Nanobody recognition of a death-on-curing family toxin

The nanobody covered a largely helical surface of its target, a death-on-curing family toxin from a type II toxin-antitoxin system of Paracoccaceae, along with loop residues near both ends of the toxin chain.

Target sequence: MILPDAATLRIFHDAQLKRFGGAPGLRDPGLLEAAVGRVHSALAYVEMDAVEAAAMLCHAVLKNHAFVDGNKRTAYGALVMVLAGNGLRLKAGDMEIADMILTAAGSQDGHDVIADWLRPRVDAR

Starting nanobody sequence: QVQLQESGGGLVQPGGSLRLSCAASGSDFIIFATGWYRQVPGKERELVATIMGDSRKNFADSARGRFTISRGNAKNTVYLQMNNLKPEDTAVYYCWSLIFDVSLTETWGQGTQVTVSS

Backbone model:
Amino acid sequence: MILPDAATLRIFHDAQLKRFGGAPGLRDPGLLEAAVGRVHSALAYVEMDAVEAAAMLCHAVLKNHAFVDGNKRTAYGALVMVLAGNGLRLKAGDMEIADMILTAAGSQDGHDVIADWLRPRVDAR
Amino acid sequence: QVQLQESGGGLVQPGGSLRLSCAASGSDFIIFATGWYRQVPGKERELVATIMGDSRKNFADSARGRFTISRGNAKNTVYLQMNNLKPEDTAVYYCWSLIFDVSLTETWGQGTQVTVSS
Repeated sequence: MILPDAATLRIFHDAQLKRFGGAPGLRDPGLLEAAVGRVHSALAYVEMDAVEAAAMLCHAVLKNHAFVDGNKRTAYGALVMVLAGNGLRLKAGDMEIADMILTAAGSQDGHDVIADWLRPRVDAR
Repeated sequence: QVQLQESGGGLVQPGGSLRLSCAASGSDFIIFATGWYRQVPGKERELVATIMGDSRKNFADSARGRFTISRGNAKNTVYLQMNNLKPEDTAVYYCWSLIFDVSLTETWGQGTQVTVSS
């Protein structure tokens, strides 16, 4: 299982803000490290597949809200990086993905709802 | 538009070695992951190895212990060192990258043939 680290997510965050706007800044570096650390800790103690890992990282980035702006876009990037790095692709339209991310950001549901959304929309490369 | 160019394929005897290269070119892009896939005609493409932007690596079971993946000094070139090659490694090898230019997208090379035969 391969995951992006906090530095990789910060590079992506900064790049997409530079191109598409938003207030820059990492409000709390510890919250970003905690989001990544949560998934690494879970992998050490439970068996989970790349879909579940992608959902967990996406959810952690959304909920920890470590950046001033661009947390949703970064959470999506994290999800794609986990899937792609582990040989999977997401088959969904941009509007469908945006709706899922927005719903998850405003929900009190756990990462399992994101994983359930992903499973029928993910296949091998 | 980012393009990937593979090189280093060829014919080799069992037990031999090959080094594949994947060079990315274009303007205003960032690579977040690069990998190697292979495909035997009539079969699905399968993952061989990936390397993340932080140099963490993942290997398929068939490649583990025999292949290594590394990034060149310029970070736009990735190498697959294949050792102790077997006839079962015969395939077209494709370079793949996850790239950000205006969006987060995937790009594939055109492939390079590796043939392991006596």

All structures and outcomes described here were computed, and none was measured in the laboratory. Each mutant was made from, and compared with, the working design, meaning the best design up to that point. Residues were numbered sequentially along each chain, without an antibody numbering scheme.

1. Changing serine 103 to glycine in CDR3 was predicted to stabilize the complex. Neither residue made lasting contact with the target, and the binder's Asp54 and Arg56 lost contacts with target Asp5 and His40, respectively. The contacts did not explain the gain, although glycine may have eased the loop's conformation. The change was kept.

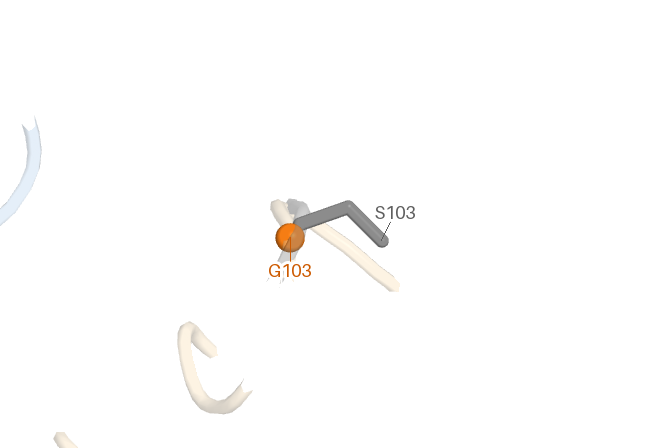
Serine 103 (gray) to glycine (orange), with no target residue (blue in other close-ups) near enough to be drawn. Each close-up shows one of several predicted models, with close polar atoms joined by dashes; the description keeps to bonds found in a majority of the models.

2. The mutant with valine 102 changed to aspartate in CDR3 was expected to be a much weaker binder. Valine had only grazed target Arg19 and Phe20, and the mutant could not be placed reliably on the toxin. Such marginal contacts did not account for so large a loss.

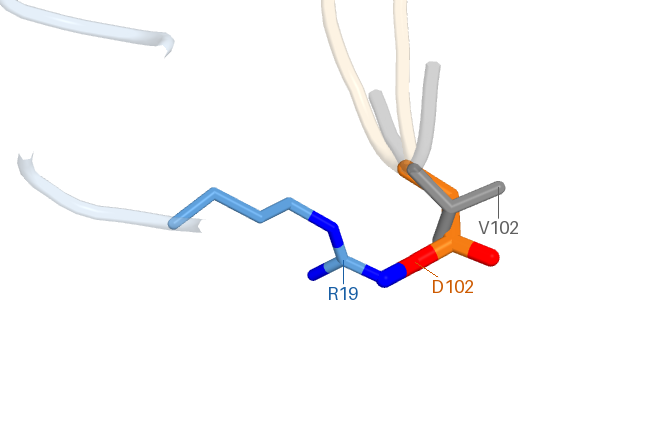
Valine 102 to aspartate, beside target Arg19.

3. Changing asparagine 58 to phenylalanine in CDR2, with leucine 98 to glutamine and phenylalanine 100 to arginine in CDR3, was predicted to destabilize the complex greatly. Asn58 had rested against target Ile2, Leu98 against target Val80 and Met81, and Phe100 against target Phe12, Ala15, Gln16, Arg19 and Phe20. No dependable arrangement emerged, perhaps because polar groups now faced a largely hydrophobic surface.

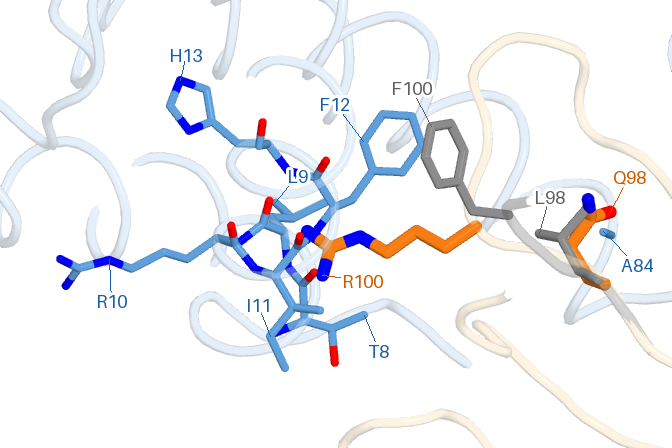
Phenylalanine 100 to arginine and leucine 98 to glutamine, overlaid on the earlier pose near target Ile11, Phe12 and Ala84.

4. A much weaker binder was expected from changing glutamate 106 to tryptophan in CDR3. A salt bridge to target Arg125 gave way to packing against target Val80, Ala84, Arg89 and Arg125, while the binder's Met52 lost target Pro4. The bulky ring may have shifted the nanobody unfavorably despite its added contacts.

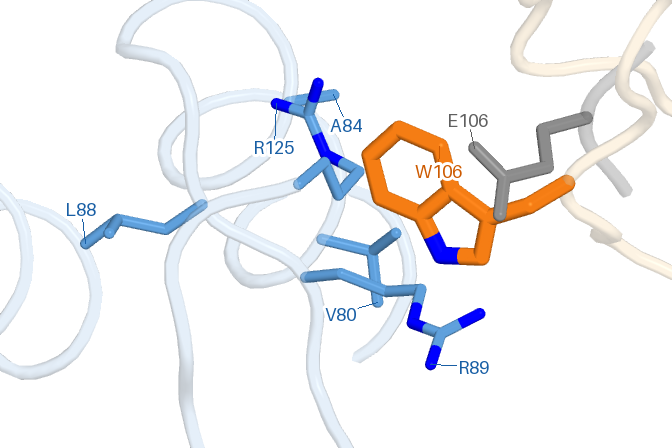
Glutamate 106 to tryptophan, with target Val80, Ala84, Arg89 and Arg125.

5. Changing valine 102 to leucine was predicted to destabilize the complex. Leucine, like valine, merely brushed target Arg19 and Phe20. Elsewhere, the binder's Asp54 regained contact with the like-charged target Asp5 and its Met52 parted from target Met81, suggesting an indirect cost.

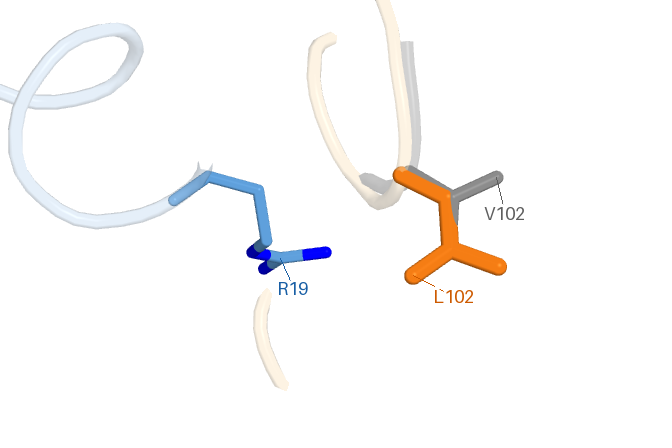
Valine 102 to leucine, beside target Arg19.

6. The mutant combining phenylalanine 32 to threonine in CDR1, leucine 98 to methionine and phenylalanine 100 to tyrosine was expected to be a far weaker binder. Phe32 had nestled among target Thr8, Ile11, Phe12 and Met81, adjoining the patches covered by the binder's Leu98 and Phe100. The mutant's placement was uncertain, plausibly because this hydrophobic cluster was disturbed at several points.

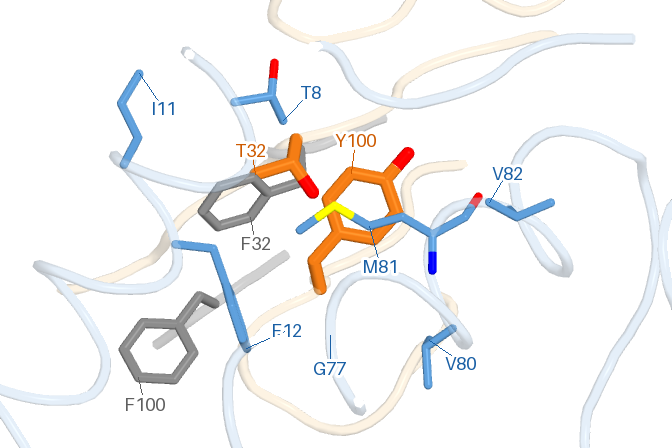
Phenylalanine 100 to tyrosine and phenylalanine 32 to threonine, overlaid on the earlier pose near target Ile11, Phe12 and Met81.

7. Changing leucine 104 to glutamine in CDR3 was predicted to destabilize the complex severely. Leucine had lain against target Phe12 and Val80, whereas glutamine found no steady partner, and the binder's Phe32 and Met52 also lost contacts. New interactions, including a salt bridge from binder Asp101 to target Arg19, apparently could not replace the nonpolar packing.

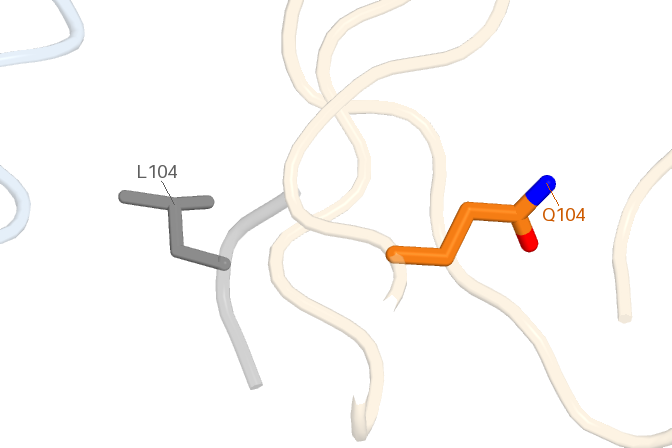
Leucine 104 to glutamine, with the old binder overlaid on the new pose and no target residue near enough to be drawn.

8. With methionine 52 changed to leucine in CDR2, the nanobody was expected to be a stronger binder. Leucine retained contact with target Ile2, Pro4 and Met81 and added target Leu3, while the binder's Thr50 settled against target Gly85. The branched side chain probably fitted this nonpolar patch better, and the mutant became the working design.

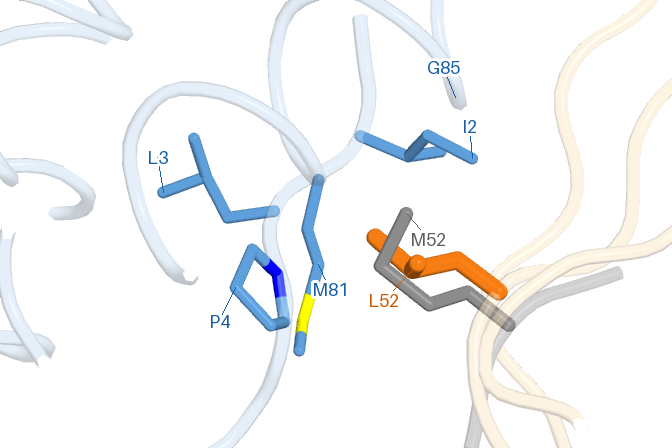
Methionine 52 to leucine, among target Ile2, Leu3, Pro4, Met81 and Gly85.

9. Changing asparagine 58 to glutamine, tryptophan 96 to methionine and glutamate 106 to valine was predicted to destabilize the complex greatly. Asn58 had touched target Ile2, Trp96 in CDR3 had covered target Ala84 and Arg125, and Glu106 had paired with that arginine. No reliable binding mode was found, leaving each change's share unknown.

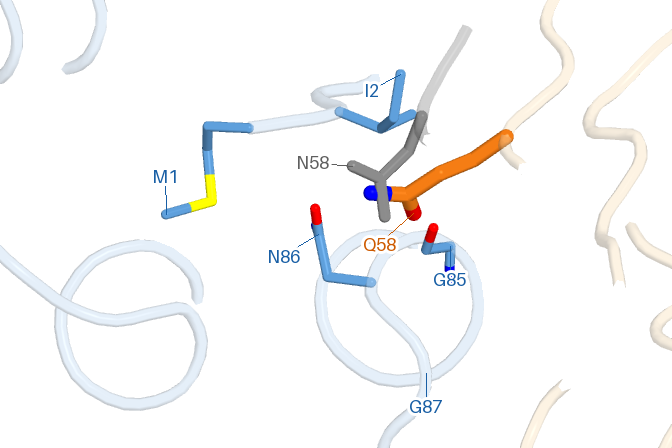
Asparagine 58 to glutamine, near target Met1, Ile2 and Asn86.

10. Together, asparagine 58 to leucine, isoleucine 99 to valine and valine 102 to aspartate were predicted to stabilize the complex. Leu58 kept target Ile2 and added target Asn86, Asp102 formed a salt bridge with target Arg19, and CDR3 position 99 still made no steady contact. Aspartate alone had fared badly in mutant 2, so its effect seemed to depend on the surrounding sequence. All three changes were carried forward.

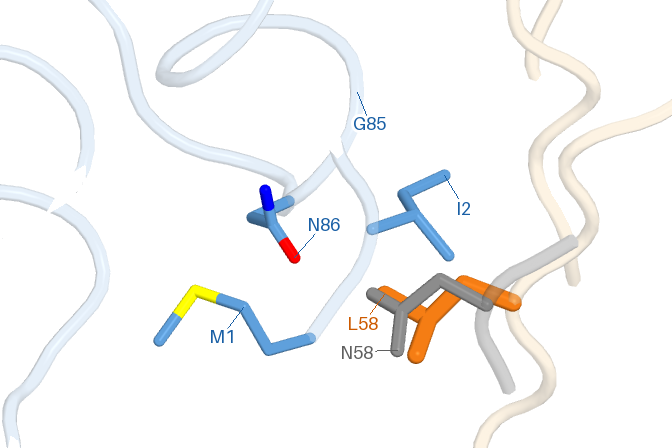
Asparagine 58 to leucine, near target Met1, Ile2, Gly85 and Asn86.

11. The mutant carrying leucine 58 to glutamine, phenylalanine 100 to tryptophan and aspartate 102 to histidine was expected to be a much weaker binder. Gln58 hydrogen-bonded to target Met1, Ile2 and Asn86, and Trp100 kept the neighbors of phenylalanine. His102 touched target Arg19 without a salt bridge. The lost charge pair, crowding by the larger ring or burial of a polar amide could each have contributed.

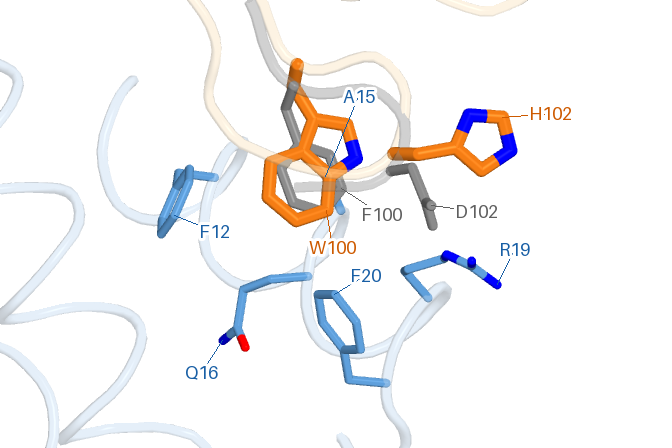
Phenylalanine 100 to tryptophan and aspartate 102 to histidine, with target Phe12, Gln16, Arg19 and Phe20.

12. For leucine 52 to phenylalanine, aspartate 101 to serine and aspartate 102 to asparagine, the prediction was a greatly destabilized complex. Phe52 exchanged target Met81 for target Gly85, whose backbone hydrogen bond to binder Thr50 disappeared, possibly through crowding. In CDR3, position 101 still only skimmed target Arg19, and Asn102 lost the salt bridge to it.

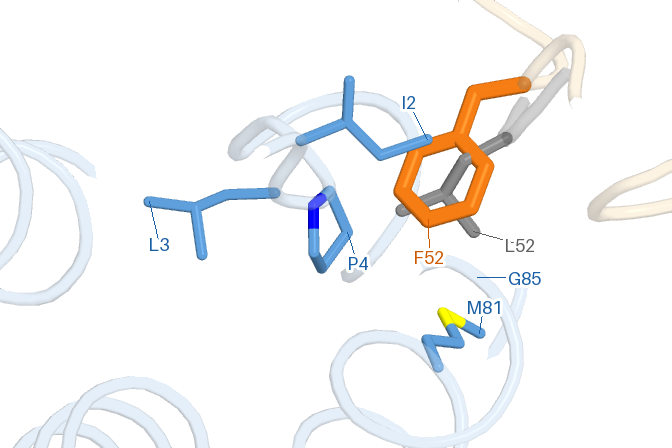
Leucine 52 to phenylalanine, among target Ile2, Leu3, Pro4, Met81 and Gly85.

13. Changing phenylalanine 32 to tyrosine, leucine 58 to valine and aspartate 102 to tyrosine was expected to give a far weaker binder. The mutant could not be positioned with confidence. A hydroxyl near target Phe12 and Met81, a shorter reach toward target Ile2 and loss of the charge facing target Arg19 were all possible causes.

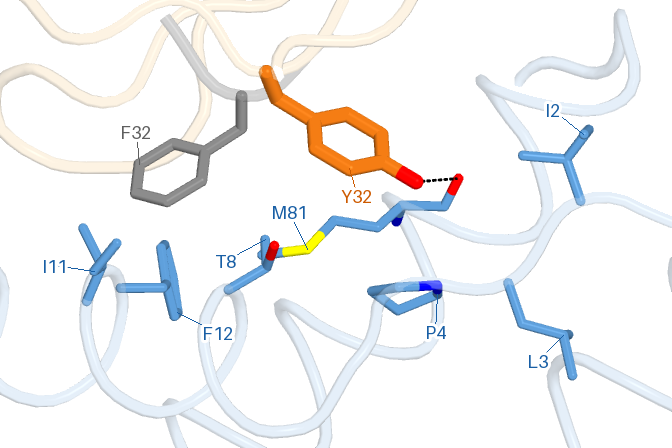
Phenylalanine 32 to tyrosine, with target Thr8, Ile11, Phe12 and Met81.

14. The combination of phenylalanine 32 to leucine, threonine 50 to isoleucine and leucine 98 to arginine was predicted to destabilize the complex severely, and it yielded no trustworthy arrangement. Isoleucine lacked the hydroxyl of CDR2 Thr50, which had hydrogen-bonded to target Gly85. Removing a ring beside target Phe12 and putting a charge against target Val80 and Met81 may also have hurt.

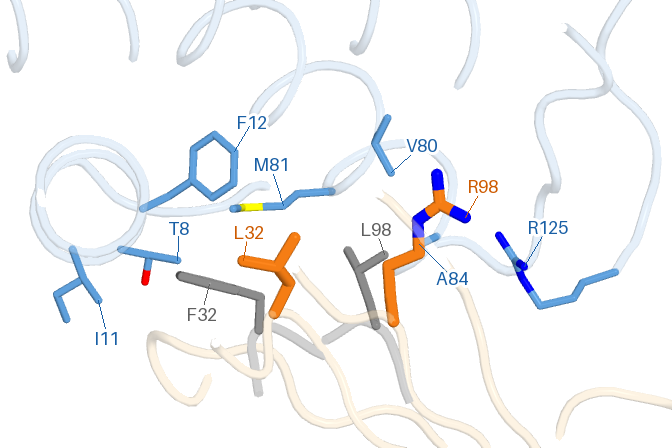
Phenylalanine 32 to leucine and leucine 98 to arginine, overlaid on the earlier pose near target Phe12, Val80 and Met81.

15. Changing leucine 52 to serine was expected to make a much weaker binder. Serine kept target Ile2 but lost target Leu3, Pro4 and Met81. The binder's Phe32 shifted toward the toxin's N-terminus and away from target Ile11 and Phe12, suggesting that leucine had both filled its own site and kept CDR1 in register.

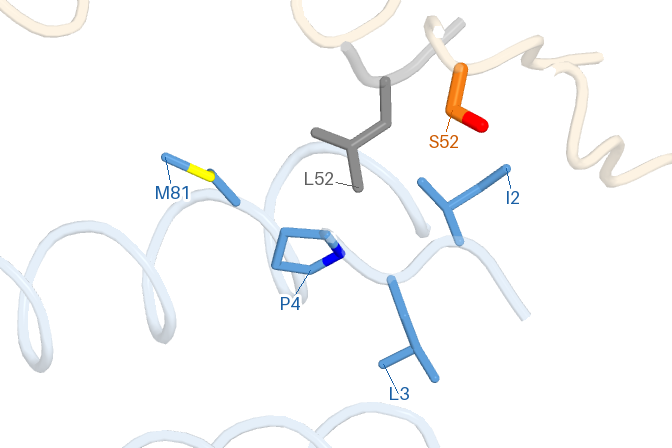
Leucine 52 to serine, with target Ile2, Leu3, Pro4 and Met81.

16. Within CDR3, phenylalanine 100 to valine, leucine 104 to isoleucine and glutamate 106 to aspartate were together predicted to destabilize the complex greatly. The original residues had engaged target Phe12, Phe20, Tyr76, Val80 and Arg125, among others, but the mutant's placement was unresolved. Since charge and nonpolar character were preserved, size and shape probably mattered.

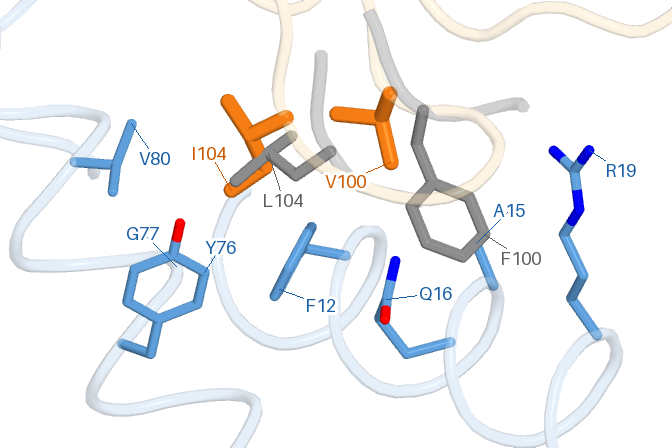
Leucine 104 to isoleucine and phenylalanine 100 to valine, with target Phe12, Arg19, Tyr76 and Val80.

17. With threonine 50 changed to lysine, leucine 52 to aspartate and leucine 104 to phenylalanine, a far weaker binder was expected. No credible binding mode emerged. The new charges may have been poorly accommodated near target Gly85, Ile2 and Met81, and the ring may have crowded target Phe12, Tyr76 and Val80.

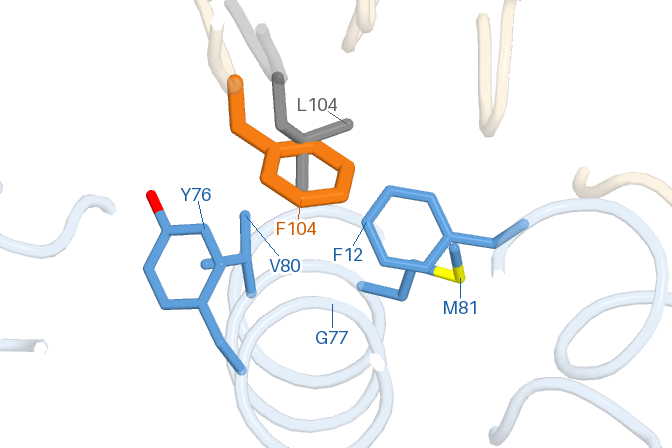
Leucine 104 to phenylalanine, overlaid on the earlier pose near target Phe12, Tyr76 and Val80.

18. Changing arginine 56 to asparagine in CDR2, aspartate 101 to threonine and glutamate 106 to serine was predicted to stabilize the complex. Arg56 had touched target Ile2 and formed a salt bridge with target Asp5, whereas Asn56 hydrogen-bonded to the backbone of target Leu3. Position 101 stayed at the fringe of target Arg19, and Ser106 only grazed target Arg125. The salt bridges from positions 56 and 106 thus appeared dispensable in this combination, and all three changes were kept.

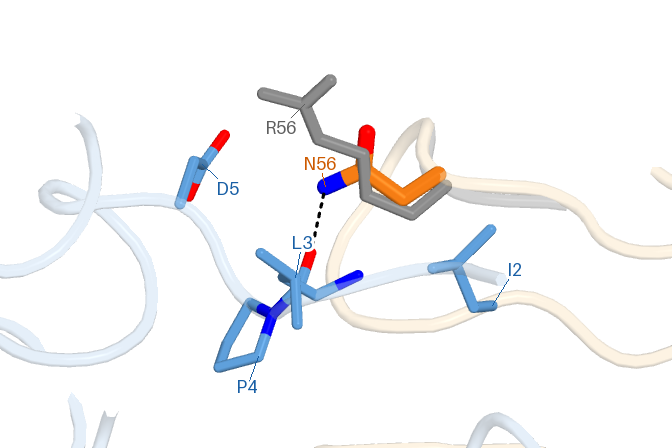
Arginine 56 to asparagine, with target Ile2, Leu3, Pro4 and Asp5.

Mutant 18, which also inherited the changes of mutants 1, 8 and 10, was the best design overall. Its interface was modelled with confidence, and it was expected to be a much stronger binder than the starting nanobody.

Final nanobody sequence: QVQLQESGGGLVQPGGSLRLSCAASGSDFIIFATGWYRQVPGKERELVATILGDSNKLFADSARGRFTISRGNAKNTVYLQMNNLKPEDTAVYYCWSLVFTDGLTSTWGQGTQVTVSS

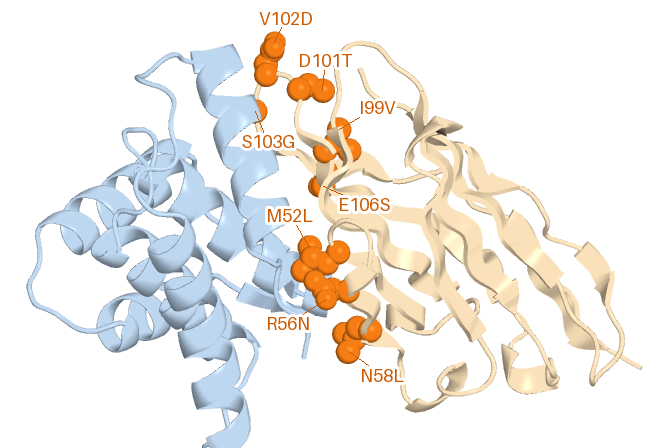
The final complex, with the target in pale blue, the binder in pale orange and side chains differing from the start as orange spheres.

The predictions favored a closely fitted hydrophobic center over target Phe12, Val80 and Met81, supplied by the binder's aromatic Phe32 and Phe100 and aliphatic Leu98 and Leu104, with Leu52 against the toxin's N-terminal segment. Single changes supported leucine at positions 52 and 104, while evidence for the others came only from combined changes. Around this center, the favored design kept Thr50 bonded to target Gly85 and Trp96 against target Ala84 and Arg125. It also had glycine at 103 and, in combination with other changes, Asn56 at the target's Leu3 backbone, Leu58 on target Ile2 and Asp102 opposite target Arg19. The predictions disfavored polar or charged side chains in the center, reshaping of its aromatic residues, leucine at 102 and a bulky ring at 106. Extra contacts at the rim were not by themselves a sign of stronger predicted binding.